Researcher: The target is a head-tail connector protein from unclassified Sphingomonas.
Target sequence: MLTVDQKRIILGENATTSDADVQLAYDLYRESLRNHVGADAGPDVYDTLDRLAAAAQRAVRNEVGWDVPAGDLDRPVIDTAASLLVGLWFANREAVAVGTQKAELPLSVTWLLMPIKKWVC
Starting binder design: SASAYYREKAENYRRAIETLESLLELAGDERPRNFIKGEIAKLEAYLEEVEAKVEEAEREERRSS

Structure prediction before any mutation:
Amino acid sequence: MLTVDQKRIILGENATTSDADVQLAYDLYRESLRNHVGADAGPDVYDTLDRLAAAAQRAVRNEVGWDVPAGDLDRPVIDTAASLLVGLWFANREAVAVGTQKAELPLSVTWLLMPIKKWVC
Amino acid sequence: SASAYYREKAENYRRAIETLESLLELAGDERPRNFIKGEIAKLEAYLEEVEAKVEEAEREERRSS
């Protein structure tokens, strides 16, 4: 089970968003992921989606190099990229077991994120 | 300038939509295709809003110059 703080990180919500609002927003987000992957509701599916959502958002955050907050004009693209990863990884759940190792992201996801990426000098 | 900022964001949305359209051409199964179409529609709505902001910003810049 994800903590409220983990859900806050996944959503890009800052500390001013109440815990209740974070939990509601995360539940809606997770339902959208379940519909994306076409899975029936159930505790095993939700446990899998929780792990994949955390891993996908972490991978996108690592690729982009900065925390894009909820409400930023770039945030919808972040969420689309993460959702594509969840869909890919849900189809092959063993990719989550290999985890967020430094495996390369799909080129399509990398291109989606390129304009948002923060370059560290 | 405000118009330059919004033009940059609009371009980001256009690139994202083009990427999703390419993925759609490769997707064979109905559910992945429906998801990608939904994401395209969402980004197109955001693009429309941002393009309206570009036009508004350009109008204001002409009136201020």
The structures and binding effects discussed here all come from computation; none has been measured.

Researcher: Classify the predicted effect of Arg15 to Leu together with Phe35 to Tyr on interface affinity: enhancing, neutral or detrimental? Position 15 is in the binder's helix 1 and position 35 in its helix 2.

Modeller: Detrimental, by prediction, so the parent remains the starting design. The contacts don't explain why. Arg15 only grazes the target's Pro115, while Leu15 packs against it. Phe35 lies against the target's His36, Ser83 and Leu84; Tyr35 keeps all three and adds a hydrogen bond to Ser83. The binder's Lys9 also gains packing on Asp74. More contact, then, does not guarantee a better prediction.

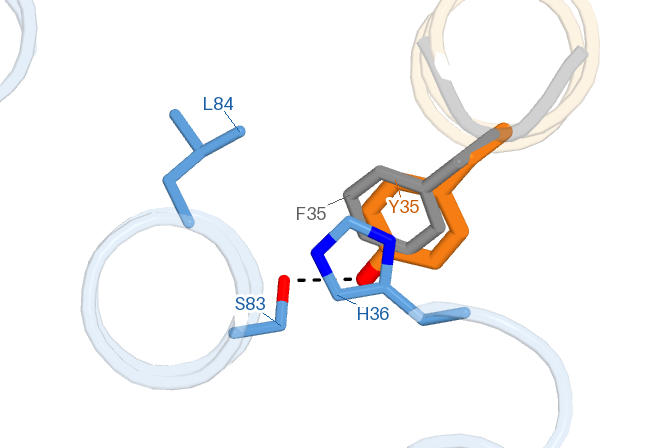
Close-up of Phe35 to Tyr near the target's His36, Ser83 and Leu84, with the old side chain in gray, the new one in orange and the target's residues in blue. The close-ups each come from a single predicted structure, whose polar contacts are dashed; the text follows the consensus of the predictions, so the two can differ.

Researcher: Next come Asn12 to Ser in helix 1 and Glu39 to Gln in helix 2. Which better describes this design: a stronger predicted binder than the parent, or a weaker one?

Modeller: A weaker one, as modelled, and the parent is unchanged. Asn12 sits at the edge of the target's Asp74 and Pro115; the shorter Ser12 loses its touch on Asp74 and lightly meets Pro115 and Ile116. Gln39 keeps both the hydrogen bond and the packing that Glu39 has with the target's Thr80, but not its negative charge. The binder's Tyr13 even gains packing on Pro76. These small shifts don't settle which mutation does the harm.

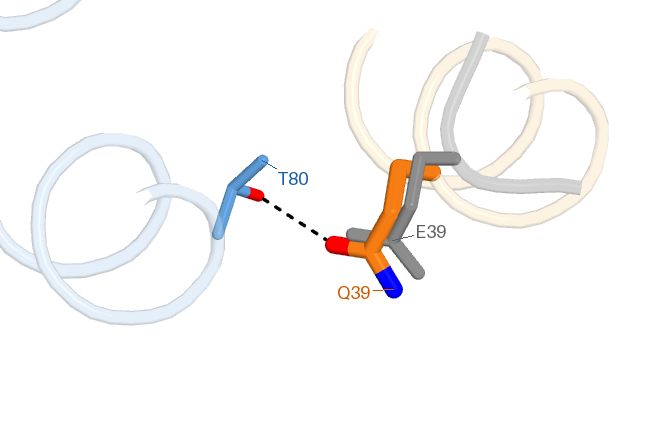
Close-up of Glu39 to Gln beside the target's Thr80.

Researcher: Does pairing Lys9 to Leu, in helix 1, with Arg31 to Ile, in helix 2, reduce how well the binder is predicted to hold onto the target?

Modeller: Yes, the predicted hold is much reduced, and the parent stays. In the parent, Lys9 packs on the target's Leu73 and forms a salt bridge with Asp74, while Arg31 lies against Val37 and Gly38. With both replaced, the model no longer places the binder with confidence, so the new side chains have no contacts worth reading. A likely factor is charge: leucine cannot form a salt bridge with Asp74. The prediction doesn't separate that loss from the change at position 31.

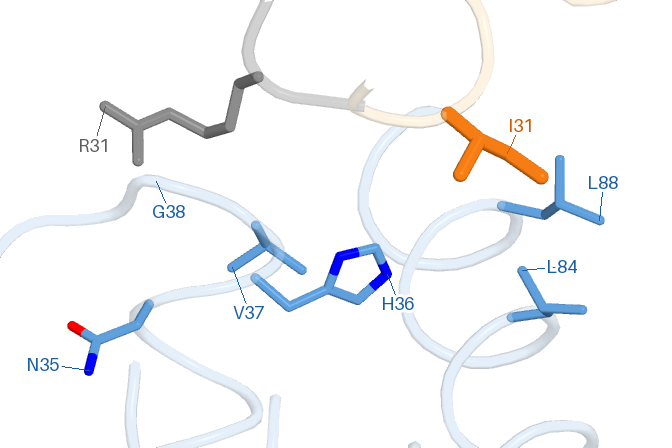
Close-up of Arg31 to Ile, laid onto the earlier design's pose, near the target's Asn35, His36, Val37, Gly38, Leu84 and Leu88.

Researcher: Four mutations now: Tyr6 to Arg, Leu20 to Ile and Leu23 to Phe in helix 1, plus Phe35 to Tyr in helix 2. Do they make this a better or a worse binder in the predictions?

Modeller: A far worse binder, by prediction, so none is carried forward. The parent's Tyr6 packs on the target's Leu73, Leu20 on Thr80, Leu23 on Ser108, and Phe35 on His36, Ser83 and Leu84. The changed design has no reliably modelled interface to set against these. Putting a charged arginine where an aromatic ring meets Leu73 may be costly, but with four mutations together the blame cannot be assigned.

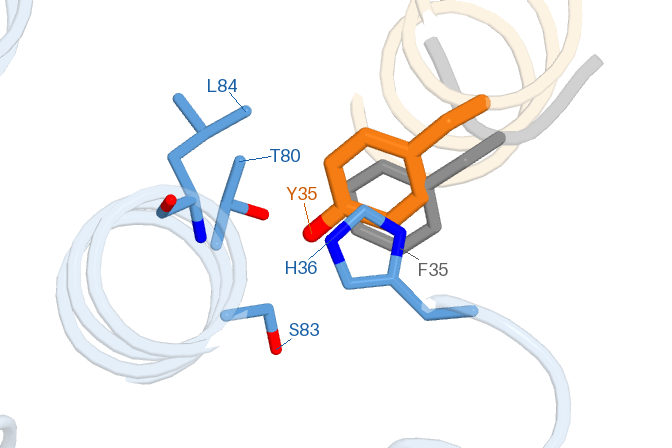
Close-up of Phe35 to Tyr near the target's His36, Thr80, Ser83 and Leu84.

Researcher: Claim: the design with Thr19 to Arg in helix 1 and Leu43 to Arg in helix 2 is predicted to bind the target about as well as the parent. True or false?

Modeller: False; it is predicted to bind far worse, and the parent stands. Thr19 packs on the target's Ser108, and Leu43 packs on Pro76. Once both are arginine, the binding pose is too uncertain to interpret. The inference is that two long, charged side chains suit these packed positions poorly, Leu43 in particular being a hydrophobic residue against a proline. Which arginine matters more stays open.

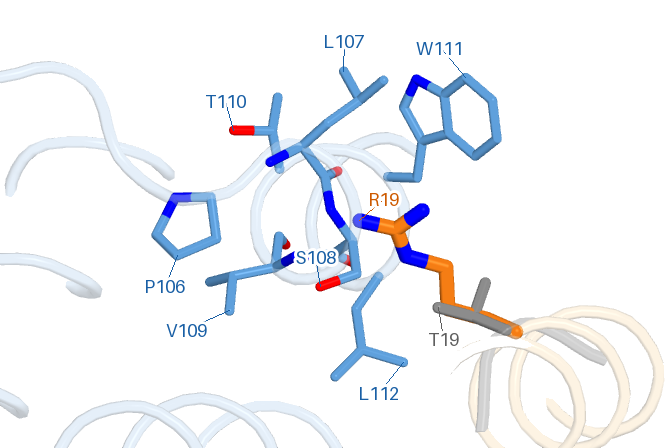
Close-up of Thr19 to Arg, laid onto the earlier design's pose, near the target's Pro106, Leu107, Ser108, Val109, Thr110, Trp111 and Leu112.

Researcher: Classify the predicted effect of Tyr5 to Leu with Tyr13 to Phe, both in helix 1, on affinity: enhancing, neutral or detrimental?

Modeller: Strongly detrimental in the predictions; the parent is kept. Tyr5 packs on the target's Leu73. Tyr13 packs on Val77 and makes a hydrogen bond to the backbone of Leu73. The mutated design loses its confident placement on the target. Phenylalanine keeps the ring at position 13 but has no hydroxyl, so that hydrogen bond cannot form, which may contribute. Leucine at position 5 also gives up an aromatic ring, and the two effects are not separated.

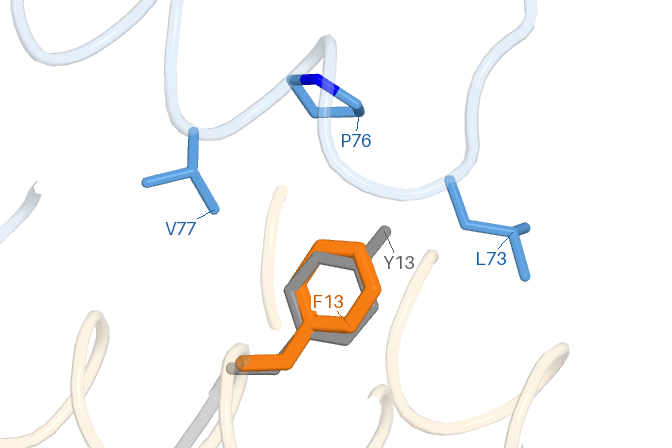
Close-up of Tyr13 to Phe near the target's Leu73, Pro76 and Val77.

Researcher: Tyr6 to Glu and Lys9 to Leu, again both in helix 1. Is this design a stronger predicted binder than the parent, or a weaker one?

Modeller: A much weaker one, according to the model, leaving the parent as it was. Tyr6 packs on the target's Leu73; Lys9 packs there too and pairs with Asp74 through a salt bridge. After the swap the model finds no dependable pose. Charge offers a plausible reason: the design removes a positive charge facing Asp74 and adds a negative one nearby. This is the second design with Lys9 to Leu to fall far behind, though each has a different partner mutation.

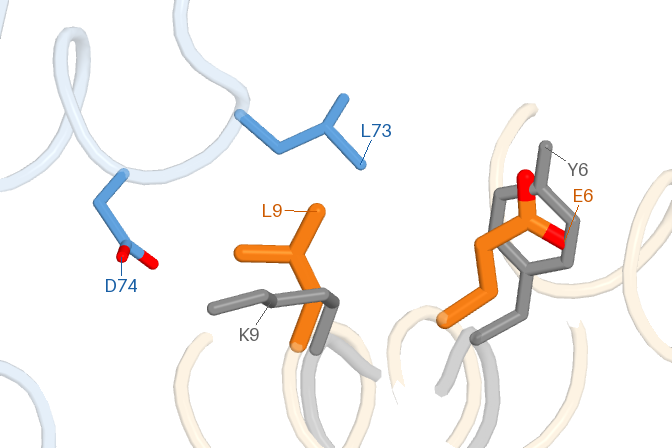
Close-up of Lys9 to Leu and Tyr6 to Glu, laid onto the earlier design's pose, near the target's Leu73 and Asp74.

Researcher: Does changing Arg15 to Ser and Thr19 to Val, in helix 1, reduce the binder's predicted hold on the target?

Modeller: No, the predicted hold becomes firmer, and both mutations carry forward into a new parent. Ser15 merely grazes the target's Pro115, as Arg15 does. Val19 keeps the packing on Ser108 and extends it to Trp111 and Leu112. Elsewhere on the binder, Lys9 gains packing on Asp74, Asn12 a hydrogen bond to Asp74, and Tyr13 packing on Pro76. A hydrophobic valine probably suits Trp111 and Leu112 better than a polar threonine, though the share owed to Ser15 is unknown.

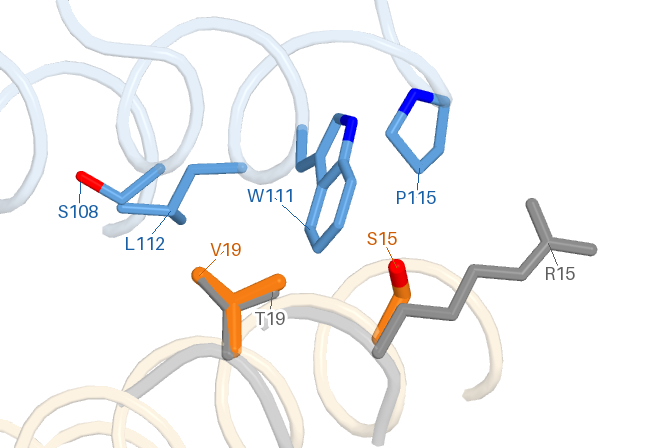
Close-up of Thr19 to Val and Arg15 to Ser near the target's Ser108, Trp111, Leu112 and Pro115.

Researcher: On that new parent, Glu39 to Asp and Tyr46 to Phe, both in helix 2. A better or a worse binder, as predicted?

Modeller: A worse binder in the predictions, so the parent keeps Glu39 and Tyr46. Glu39 both hydrogen-bonds to and packs on the target's Thr80; Asp39 retains only the packing. Phe46 still packs on Pro76, as Tyr46 does, while the binder's Phe35 loses its contact with Leu84. Aspartate has the same charge as glutamate but is shorter, which may be why the hydrogen bond disappears. The part played by Tyr46 to Phe is unresolved.

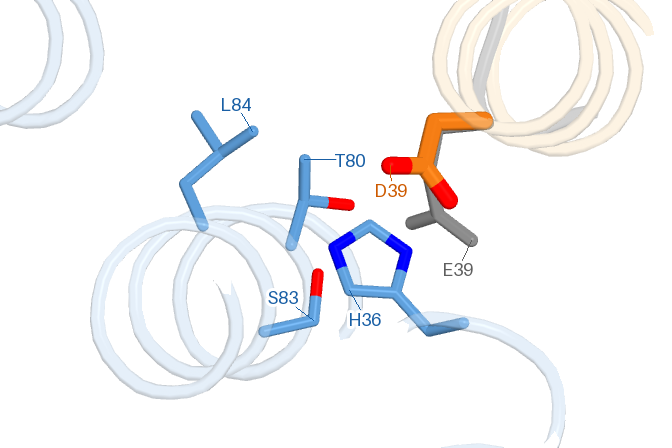
Close-up of Glu39 to Asp near the target's His36, Thr80, Ser83 and Leu84.

Researcher: Claim: Ser15 to Leu in helix 1, with Tyr46 to Trp in helix 2, leaves predicted binding about equal to the parent's. True or false?

Modeller: False; the design is predicted to bind far worse, and the parent is unchanged. Leu15 packs on the target's Pro115, where Ser15 makes only slight contact, and Trp46 still packs on Pro76. The visible loss is at the binder's Tyr5, which no longer packs on Leu73. Both new side chains are larger, and the added bulk might disturb the fit, but one lost contact seems too little to account for so large a drop.

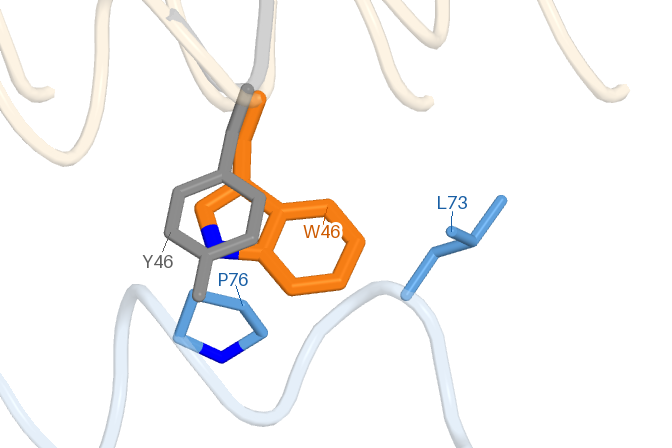
Close-up of Tyr46 to Trp near the target's Leu73 and Pro76.

Researcher: Classify the predicted affinity effect of Lys42 to Glu and Leu43 to Gln, neighbours in helix 2: enhancing, neutral or detrimental?

Modeller: Detrimental, by prediction; neither mutation is kept. Lys42 sits at the fringe of the target's Thr80, and Glu42 at the fringe of His36. Leu43 packs on Pro76, whereas Gln43 makes hydrogen bonds to the backbone of Pro76 and to Thr80. Meanwhile the binder's Ala16 loses its packing on Val77 and Leu112. A polar side chain in place of a hydrophobic one is a reasonable suspect, since the new hydrogen bonds don't bring a better prediction.

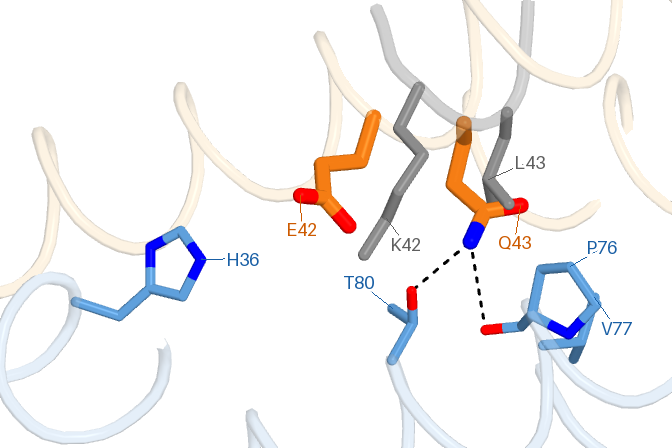
Close-up of Leu43 to Gln and Lys42 to Glu near the target's His36, Pro76, Val77 and Thr80.

Researcher: Tyr5 to His in helix 1 joins Lys42 to Phe, Glu49 to Tyr and Ala52 to Arg in helix 2. Is the result a stronger predicted binder than the parent, or a weaker one?

Modeller: A weaker one, the predictions say, and the parent stays. Tyr5 packs on the target's Leu73, but His5 makes only light contact there. Phe42 gains packing on Pro76, and Tyr49 comes within slight reach of Leu73, where Glu49 has no steady contact. Position 52 has none before or after. Histidine is smaller and more polar than tyrosine, which could explain the weaker packing on Leu73, but the four mutations are not tested apart.

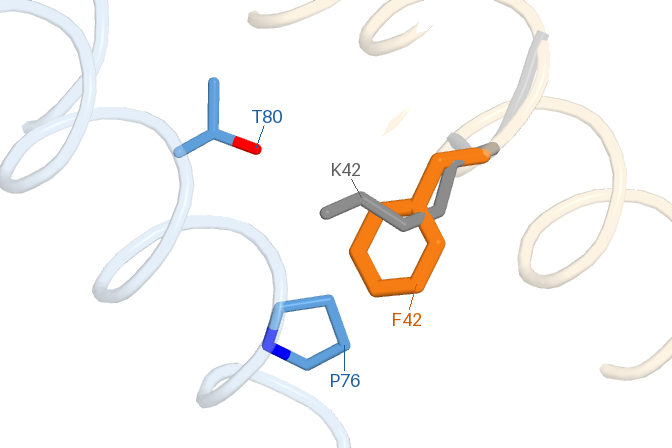
Close-up of Lys42 to Phe near the target's Pro76 and Thr80.

Researcher: Does the pair Gly38 to Ser and Glu49 to Tyr, both in helix 2, reduce the predicted hold on the target?

Modeller: No, the predicted hold improves, and both mutations enter the new parent. Neither Gly38 nor Ser38 has a steady target contact. Glu49 has none either, while Tyr49 lightly touches the target's Leu73. An aromatic ring is a more natural neighbour for leucine than a charged carboxylate, which may help. Still, the contact is slight, and the prediction doesn't show how much comes from Ser38.

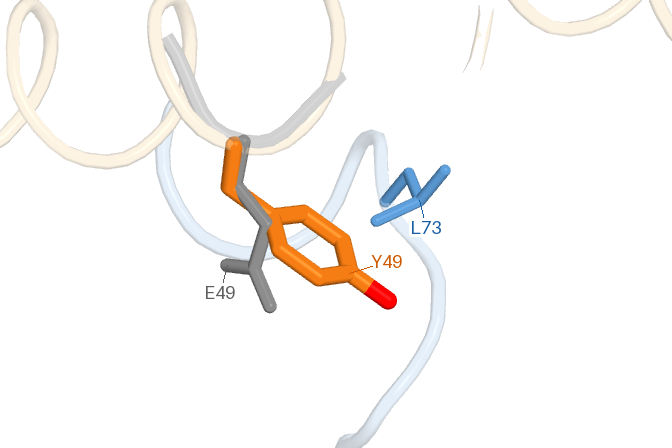
Close-up of Glu49 to Tyr beside the target's Leu73.

Researcher: With that parent, do Glu39 to Gln and Val50 to Ala, in helix 2, give a better or a worse binder by prediction?

Modeller: A worse binder, as modelled, so both are dropped. Gln39 again keeps the hydrogen bond and packing on the target's Thr80. Val50 packs on Leu73, but Ala50 has no steady contact, plausibly because its side chain is smaller. Around them, the binder's Asn12 gains packing on Ile116, Lys42 gains a hydrogen bond to Thr80, and Tyr13 trades packing on Pro76 for packing on Leu73. The gains don't lift the prediction, and the two mutations remain entangled.

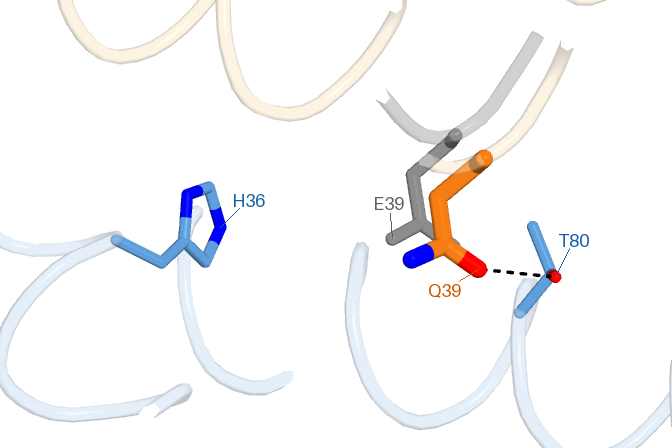
Close-up of Glu39 to Gln near the target's His36 and Thr80.

Researcher: Claim: with Pro32 to Gly and Glu55 to Val, both in helix 2, the design and the parent are predicted to bind the target about equally. True or false?

Modeller: True, about equally in the predictions; the parent is retained without these mutations. Neither position has a steady contact with the target, before or after. That fits the flat result: side chains away from the interface have little direct means of changing it.

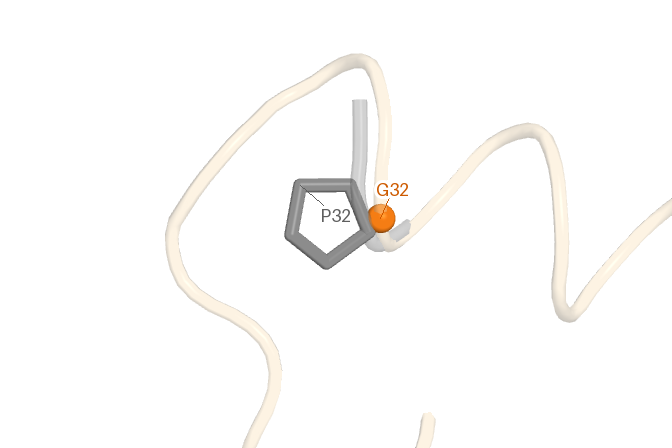
Close-up of Pro32 to Gly, with no target residue close enough to be drawn.

Researcher: Classify the predicted effect of four mutations together: Glu8 to Arg, Tyr13 to Leu and Leu26 to Glu in helix 1, and Val50 to Ala in helix 2. Enhancing, neutral or detrimental?

Modeller: Enhancing, by prediction, and all four carry forward into a new parent. Tyr13 gives up its hydrogen bond to the backbone of the target's Leu73 and its packing on Pro76 and Val77; Leu13 only skims Leu73 and Val77. Ala50 touches Leu73 more lightly than Val50 does. Positions 8 and 26 have no steady contact either way.

Elsewhere, Lys9 gains a salt bridge with Asp72, Asn12 packs on Ile116 and Ser15 on Pro115. Against that, Tyr5 loses packing on Leu73, Ala16 on Leu112 and Val19 on Ser108. The added charge pairing at Lys9 may help, but the contacts don't show which mutation earns the gain.

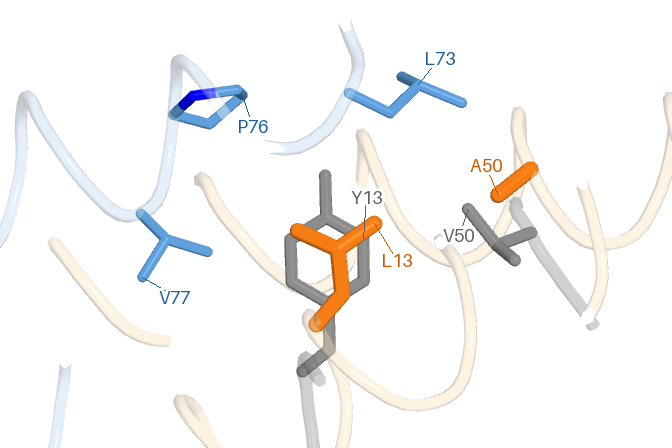
Close-up of Tyr13 to Leu and Val50 to Ala near the target's Leu73, Pro76 and Val77.

Researcher: Leu13 to Phe in helix 1 and Glu39 to Arg in helix 2: a stronger predicted binder than this parent, or a weaker one?

Modeller: A weaker one, on the computed evidence, so the parent keeps Leu13 and Glu39. Phe13 packs on the target's Leu73, Pro76 and Val77, which Leu13 at most brushes. Arg39 keeps the hydrogen bond and packing on Thr80 and adds a hydrogen bond to the backbone of Pro76. The binder's Tyr46 also gains packing on Leu73. The contacts look richer, so they don't explain the decline; reversing the charge at position 39 is one possible cause.

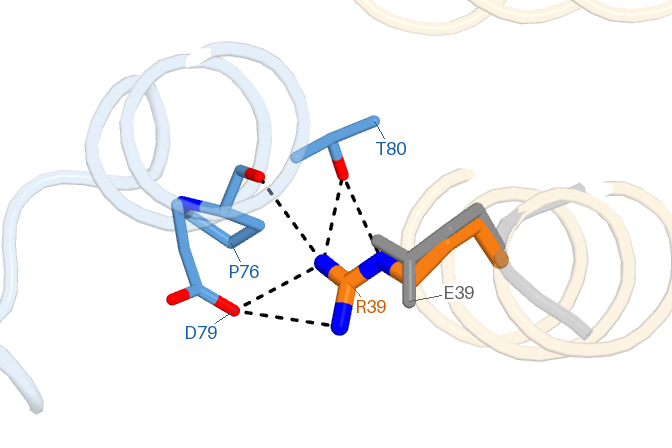
Close-up of Glu39 to Arg near the target's Pro76, Asp79 and Thr80.

Researcher: Which design is the overall best, and what separates it from the start?

Modeller: The current parent, predicted to bind far better than the starting design. It carries Glu8 to Arg, Tyr13 to Leu, Arg15 to Ser, Thr19 to Val, Leu26 to Glu, Gly38 to Ser, Glu49 to Tyr and Val50 to Ala.
Best design: SASAYYRRKAENLRSAIEVLESLLEEAGDERPRNFIKSEIAKLEAYLEYAEAKVEEAEREERRSS

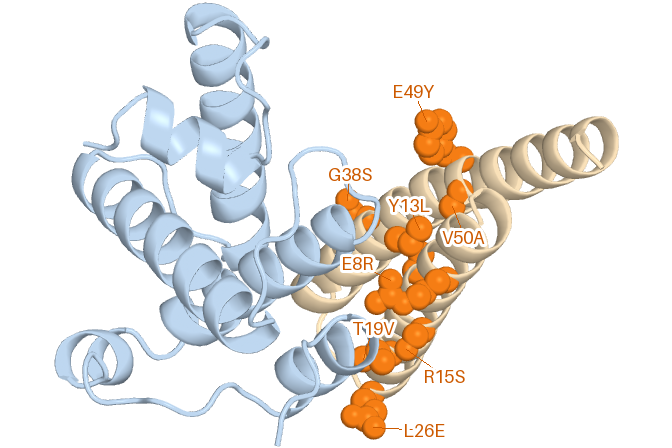
The whole complex, with the target in pale blue, the binder in pale orange and the side chains that differ from the start as orange spheres.

Researcher: What does this target want from a binder?

Modeller: The predictions favor a positive charge at position 9, where Lys9 faces the target's Asp72 and Asp74; both designs with leucine there fall far behind. Around Leu73 they favor the aromatic residues Tyr5 and Tyr6. Tyr49 is less certain, appearing in one improved design and one poorer one.

Where helix 1 meets Trp111 and Leu112, a compact hydrophobic residue such as Val19 looks suitable, and arginine there looks risky. Position 15, by Pro115, seems to prefer small Ser15 to leucine. In helix 2, Leu43 and Tyr46 suit Pro76, Phe35 suits His36, Ser83 and Leu84, and Arg31 is worth keeping beside Val37 and Gly38. Glu39 is the safest choice opposite Thr80, since designs with glutamine, aspartate or arginine there all do worse.

Nearly all of this rests on mutations made together, so each preference is provisional. Positions 13 and 50 show why: Leu13 and Ala50 belong to the best design despite making lighter contact, yet Ala50 also appears in a poorer one. The advice, then, is to avoid charge where the binder packs on Leu73 or Pro76, to avoid giving up Lys9, and not to assume that a longer list of contacts means a better binder.